Scientist: The target is a DUF2283 domain-containing protein from Flavobacteriales: MKKKSLVLKLSDNSEVGYLYLPNHPGIGVKGASVKQLPIQKLIKGYKGADIYFDFNDKDELIGIEVLD

The starting antibody Fv, numbered sequentially along each chain, is: VH: EVQLVESGAEVKKPGASVKVSCKASGYTFKKQPMHWVRQAPGQRLEWMGWIRLFIPNTKYSQKFQDRVTITRDTSASTAYMELSSLRSEDTAIYYCARSDRKPSYDSDDGVYHYYIYWGQGTLVTVSS VL: QSALTQPASVSGSPGQSITISCTGTSSDFGEDTYQSWFQQHPGKAPKLMLYDVSNRASGVSSRFSGSKSGNTASLTISGLQAEDEADYYCSSQDFGNSIVFGGGTKLTVL

Predicted structure:
């Protein structure tokens, strides 16, 4: 049984999206992410939209940012 | 077509605060973070911090973290840098910069691109 | 965090090549960092010349090239021209999180 749902936020022109993963402390919590890595760090030769991974201070992935 | 236009020059007394604005146009403001960089006369560039604009997150240089606050108003496409407890050594030109976070692939031309755009700079003078 | 180390000045004659070095610590040049070079003329904002060591920014002449060995990045300008006279800054950027700049190098074209 999950306590938190996936939450997708889109900008008003849908050019930026953010996916809150279930372990994210919640919308509006400042300083939740302490490190952001681009997808190119994880997938060599990546071709596609810009994707960034937010990590907390325990090195856990908590969110995904996508630029269109 | 990308433009960053900063607020005008400021003259401040020691102990005051200054808030410099940076209005962006020609791109989707929320897509890229905004950095603040200063340069004292005859000195090197100093990174002060940045803000991610859609899901706001900030990071400050250790040197400035006690005195700097970086904010944004997405409805006005404007970023702000506020520096408090000003000293004479804070006399500098303050730049905003919109920087790509990493080279990104453009499927239309098949190559990677990386862009940085700077404001014109705001001179802040701190004198008694 | 100290600035990256650059020579304070370099000079060259028109048509010559010069190289500007930029040295940091192993943490400044760690696996998760990118090195860039900026040109700054007096009274102007910096201009990106090279990113991620050796890639030229849009519109930058092929006379500008870059390399890296260990904890030292290098900017080479061949075929020096009077317009190349400027201050040059290197930087190391931690995947878009934070930036450290070099102390800057004044290039004089004699």
């Amino acid at each position: 049984m999950k306590k938190k749902s996936l939450v997708l936020k889109l900008s008003d022109n849908s050019e930026v999206g953010y996916l809150y993963l279930p372990n994210h402390p919640g919308i509006g919590v400042k300083g939740a992410s302490v490190k952001q890595l681009p997808i190119q760090k994880l997938i060599k030769g990546y071709k596609g939209a810009d994707i960034y991974f937010d990590f907390n201070d325990k090195d856990e992935l908590i969110g995904i940012e996508v630029l269109d | 077509e990308v433009q960053l236009v900063e607020s005008g020059a400021e003259v401040k007394k020691p102990g005051a605060s200054v808030k410099v604005s940076c209005k962006a146009s020609g791109y989707t403001f929320k897509k890229q973070p905004m950095h603040w960089v200063r340069q004292a006369p005859g000195q090197r560039l100093e990174w002060m911090g940045w803000i991610r604009l859609f899901i706001p997150n900030t990071k400050y240089s250790q040197k400035f973290q006690d005195r700097v606050t970086i904010t944004r108003d997405t409805s006005a496409s404007t970023a702000y840098m506020e520096l408090s407890s000003l000293r004479s050594e804070d006399t500098a030109i303050y730049y905003c910069a919109r920087s790509d976070r990493k080279p990104s692939y453009d499927s239309d031309d098949g190559v990677y691109h990386y862009y940085i755009y700077w404001g014109q700079g705001t001179l802040v003078t701190v004198s008694s | 965090q100290s600035a990256l180390t650059q020579p304070a000045s370099v000079s060259g004659s028109p048509g010559q090549s010069i190289t500007i070095s930029c040295t940091g610590t192993s943490s400044d040049f760690g696996e998760d960092t990118y090195q860039s070079w900026f040109q700054q003329h007096p009274g102007k904002a910096p201009k990106l010349m090279l990113y991620d060591v050796s890639n030229r920014a849009s519109g930058v002449s092929s006379r500008f090239s870059g390399s890296k060995s260990g904890n030292t990045a290098s900017l080479t300008i061949s075929g020096l021209q009077a317009e190349d006279e400027a201050d040059y800054y290197c930087s190391s950027q931690d995947f878009g999180n934070s930036i450290v700049f070099g102390g800057g190098t004044k290039l004089t074209v004699l």

All structures and binding outcomes here are computed, not measured.

What happens to binding with H:I55K? H:Ile55, in CDR-H2, rests against target Lys9, Tyr18 and Tyr20.

Colleague: Predicted binding gets much weaker, with no reliable pose. Lysine probably fits poorly against aromatic rings and beside another positive charge.

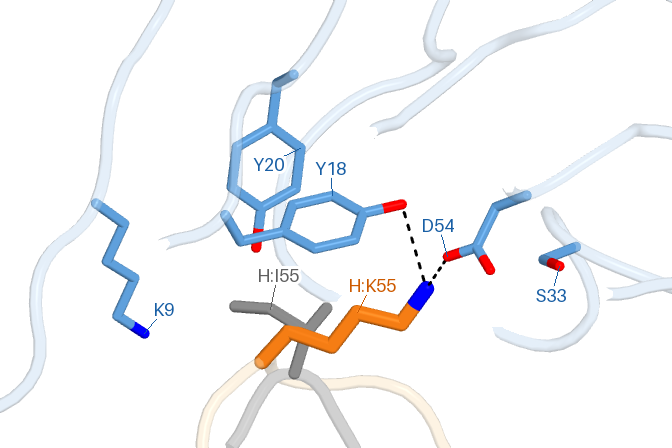
H:I55K near target Lys9, Tyr18 and Tyr20, with the old side chain gray, the new orange and the target blue. Here and below, any dashes link polar atoms that lie close in one sampled model; the description keeps to bonds found in a majority of the models.

Scientist: What is the expected outcome of H:P56D? That proline makes no lasting target contact.

Colleague: Probably improved binding, making this the current lead. H:Asp56 forms a salt bridge with target Lys30, while H:Thr58 and H:Lys59 gain hydrogen bonds to the target backbone. Removing proline may let the loop settle closer.

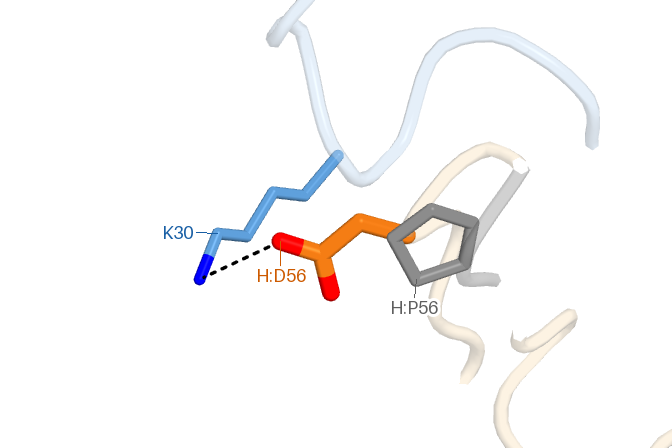
H:P56D beside target Lys30.

Scientist: Which way would H:D56N/H:N57D move binding? H:Asp56 pairs with target Lys30, and H:Asn57 hydrogen-bonds to the backbone of target Lys30, Ala32 and Ser33.

Colleague: Upward, in the prediction, so both substitutions carry forward. H:Asn56 makes a backbone hydrogen bond to target Lys30; H:Asp57 lies against that lysine and bonds to target Gly31's backbone. The acid may sit better here, though the two effects can't be separated.

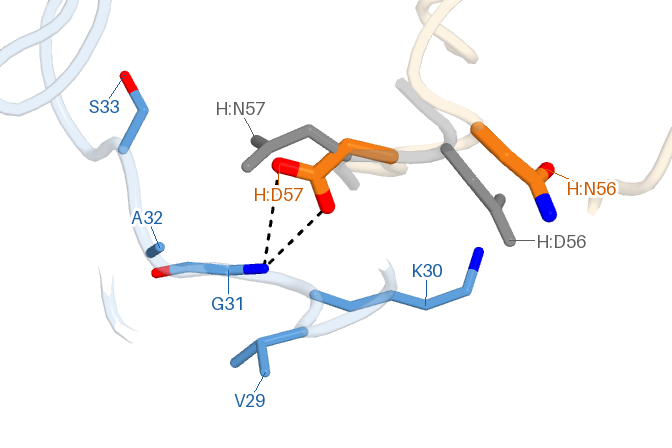
H:D56N/H:N57D along target Val29 to Ser33.

Scientist: Is H:D57Y/H:R101V enhancing, neutral or detrimental? H:Asp57 holds target Lys30 and Gly31. H:Arg101, in CDR-H3, hydrogen-bonds to target Gln36, touches Tyr52 and pairs with Glu65.

Colleague: Strongly detrimental, as modelled. The pose shifts and both replacements only graze the target, plausibly because two polar anchors go at once.

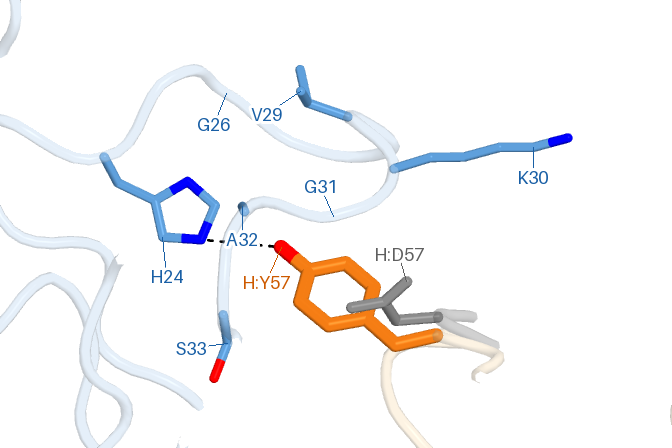
H:D57Y near target Val29 to Ser33.

Scientist: Summarise the consequence of H:R52Y/H:R101F. H:Arg52, in CDR-H2, forms salt bridges with target Asp54 and Glu65, sharing the latter with H:Arg101.

Colleague: Greatly reduced predicted binding, and no dependable pose. Uncharged rings presumably leave those acids without partners.

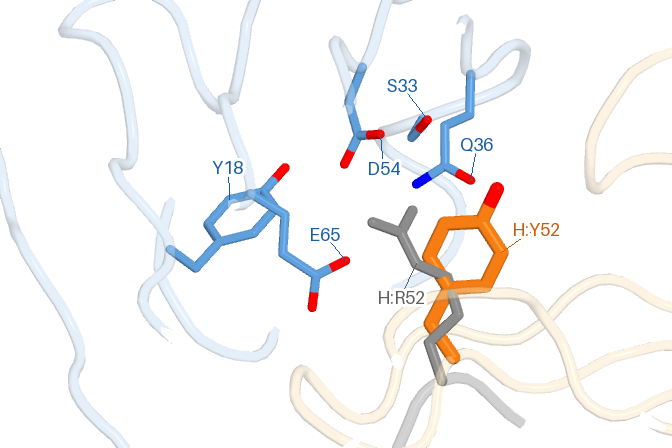
H:R52Y near target Asp54 and Glu65.

Scientist: What happens with H:R101Y alone, replacing the arginine that touches target Gln36, Tyr52 and Glu65?

Colleague: Modelled binding gets weaker. The tyrosine only brushes target Tyr52, and both the hydrogen bond and salt bridge disappear. Arginine's charged tip appears to matter more than bulk.

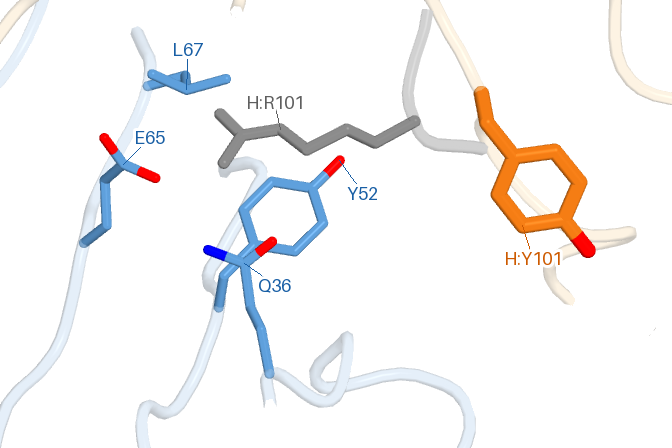
H:R101Y near target Gln36, Tyr52 and Glu65.

Scientist: What is expected from H:R52K/H:F54L? H:Arg52 spans both target acids, and H:Phe54 nestles against target Lys9 to Ser11 and Val16 to Tyr18.

Colleague: Probably diminished binding. The pose shifts, H:Lys52 pairs only with target Asp54, and H:Leu54 keeps most of the patch but loses target Leu10. Arginine's broad head and phenylalanine's flat ring may each fit better.

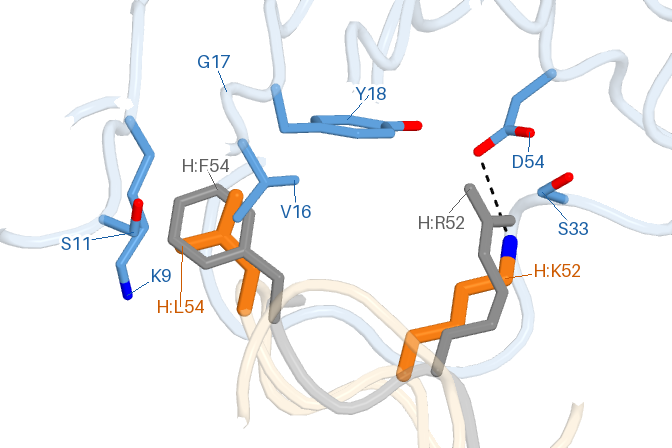
H:R52K/H:F54L near target Lys9, Val16, Tyr18 and Asp54.

Scientist: Where would H:T28Y/H:I55P take binding? H:Thr28, in CDR-H1, hydrogen-bonds to target Glu15, and H:Ile55 now touches just target Tyr18.

Colleague: Downward, by prediction. H:Tyr28 finds no stable partner. H:Pro55 touches target Tyr18 and Tyr20, but H:Asn56 loses its bond to target Lys30. Either lost hydrogen bond could be responsible.

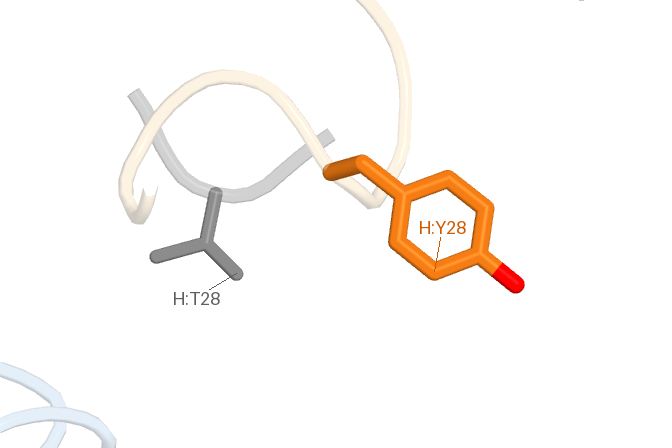
H:T28Y, with the old binder overlaid on the new pose and no target residue near enough to draw.

Scientist: How would you classify H:K31E/H:F54Y? H:Lys31, in CDR-H1, touches target Leu67 and bonds to Asp68's backbone; H:Phe54 covers the patch around target Gly17.

Colleague: Strongly detrimental, computationally. The pose moves, H:Glu31 sits near target Glu15, and H:Tyr54 retains only target Val16 and Tyr18. Charge repulsion and a poorly accommodated hydroxyl could both contribute.

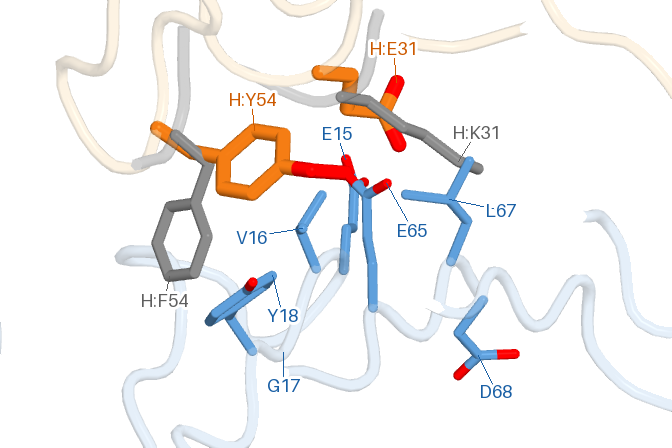
H:K31E/H:F54Y near target Glu15, Val16 and Tyr18.

Scientist: Sum up H:D57F, which replaces the aspartate contacting target Lys30 and Gly31.

Colleague: Sharply reduced predicted binding. The ring lies against target Gly31 and Ser33 but cannot hydrogen-bond, and H:Asn56 loses its bond too. This target loop seems to prefer small polar partners.

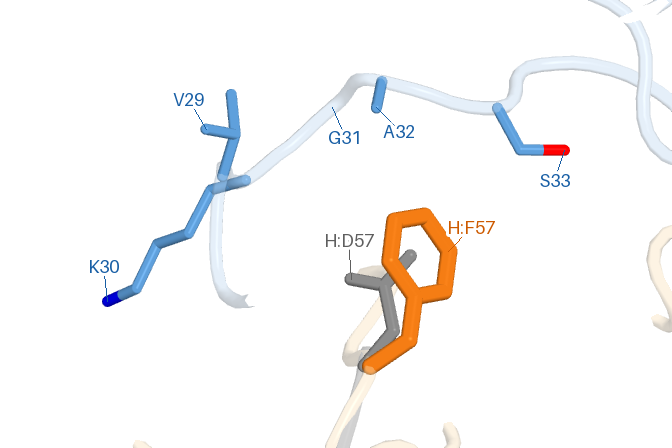
H:D57F beside target Lys30, Gly31 and Ser33.

Scientist: What if we go with H:R52G, at the arginine bridging target Asp54 and Glu65?

Colleague: Computed binding gets far weaker. Glycine makes no lasting contact, the pose shifts, and H:Thr28 leaves target Glu15. That suggests the arginine helps position the whole antibody.

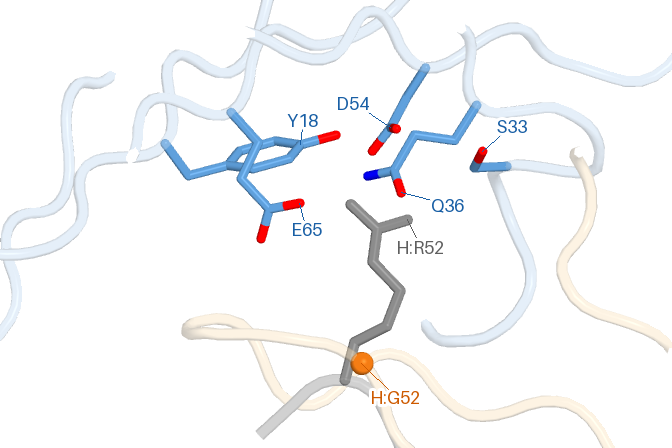
H:R52G near target Asp54 and Glu65.

Scientist: What is the expected outcome of H:T28R/H:F54T? H:Thr28 bonds to target Glu15, and H:Phe54 lies across the Lys9 and Tyr18 strands.

Colleague: Probably greatly diminished binding. H:Arg28 gains a salt bridge with target Glu15, and H:Thr54 bonds to target Glu65, but of the old patch it keeps only Val16. The new polar contacts likely cannot repay that lost packing.

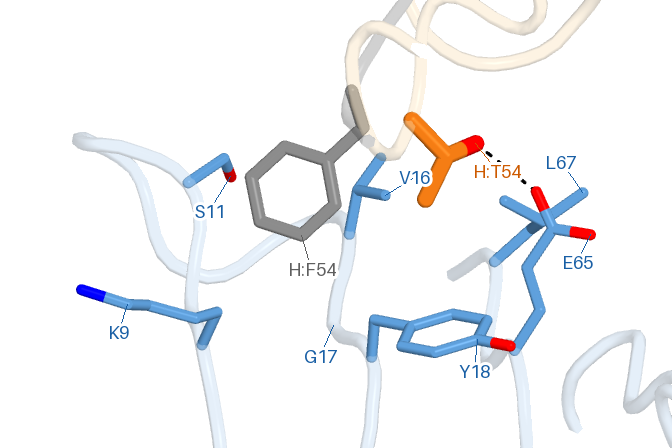
H:F54T near target Val16, Tyr18 and Glu65.

Scientist: In what direction would H:T28N/H:K30L move binding? H:Thr28 bonds to target Glu15, while H:Lys30 skims target Ser11 and Val16.

Colleague: Upward, as predicted, and this variant becomes the current lead. H:Asn28 keeps the hydrogen bond, and H:Leu30 only skims the same residues. The contacts don't explain the gain.

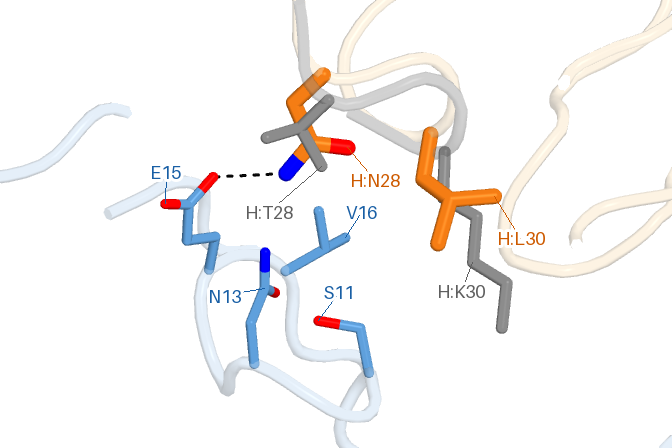
H:T28N/H:K30L near target Ser11, Glu15 and Val16.

Scientist: Classify H:S104N, at a CDR-H3 serine with no consistent target contact.

Colleague: Roughly neutral in the model, so serine stays. Asparagine finds no lasting partner either.

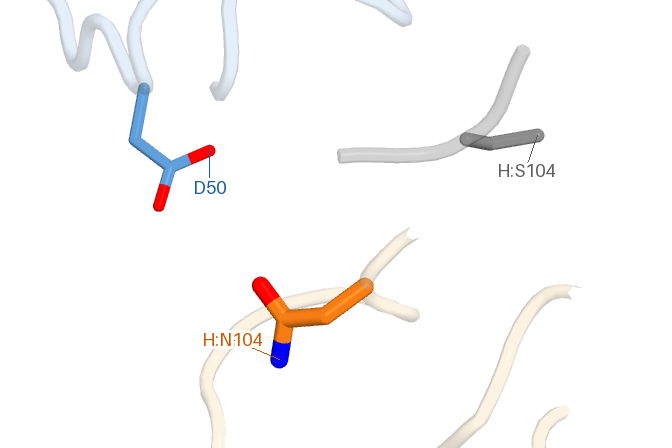
H:S104N near target Asp50, with the old binder overlaid on the new pose.

Scientist: Summarise H:N56D/H:S99A. H:Asn56 has its backbone bond to target Lys30, and H:Ser99 has no stable contact.

Colleague: Essentially unaltered predicted binding, so the current lead stands. H:Asp56 keeps that bond and adds a salt bridge to target Lys30, while H:Ala99 remains uninvolved. With H:Asp57 already present, a second acid may add little.

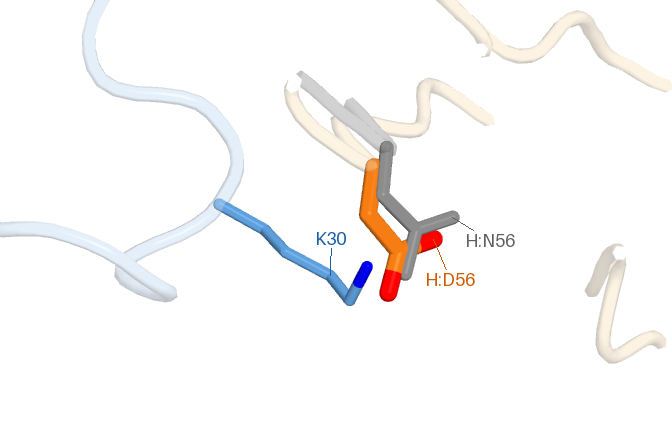
H:N56D beside target Lys30.

Scientist: Which design is best overall?

Colleague: The one carrying H:T28N/H:K30L/H:P56N/H:N57D, predicted to bind far better than the start, with a confidently modelled interface: VH: EVQLVESGAEVKKPGASVKVSCKASGYNFLKQPMHWVRQAPGQRLEWMGWIRLFINDTKYSQKFQDRVTITRDTSASTAYMELSSLRSEDTAIYYCARSDRKPSYDSDDGVYHYYIYWGQGTLVTVSS VL: QSALTQPASVSGSPGQSITISCTGTSSDFGEDTYQSWFQQHPGKAPKLMLYDVSNRASGVSSRFSGSKSGNTASLTISGLQAEDEADYYCSSQDFGNSIVFGGGTKLTVL

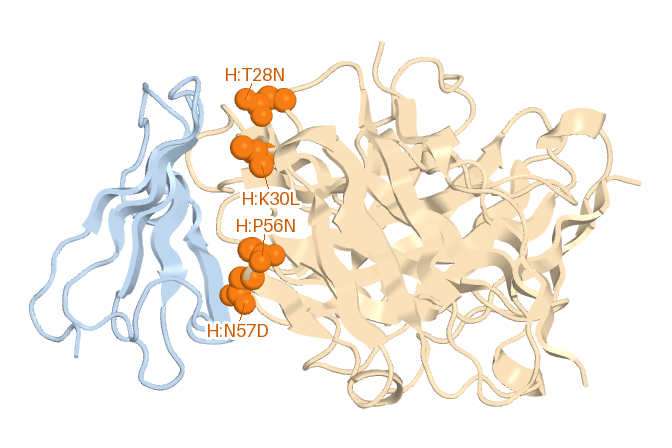
The final complex, target pale blue and binder pale orange, with side chains that differ from the start as orange spheres.

Scientist: So what does this target want?

Colleague: The predictions favor arginines at H:52 and H:101 for the acidic site formed by target Asp54 and Glu65, with H:Phe54 and H:Ile55 packing around target Tyr18. They favor small polar residues at H:56 and H:57 against the target's Lys30 loop, and H:Asn28 and H:Lys31 facing target Glu15, with H:Leu30 alongside. H:Asp108 and L:Asp32 pair with target Lys44 and Lys41, and L:Phe95 touches target Gln36, though no variant probes these.

The predictions argue against replacing either arginine, or placing lysine at H:55 or an aromatic ring at H:57. Replacing H:Phe54 or making H:31 acidic also looks unfavorable, although those substitutions appear only in combination.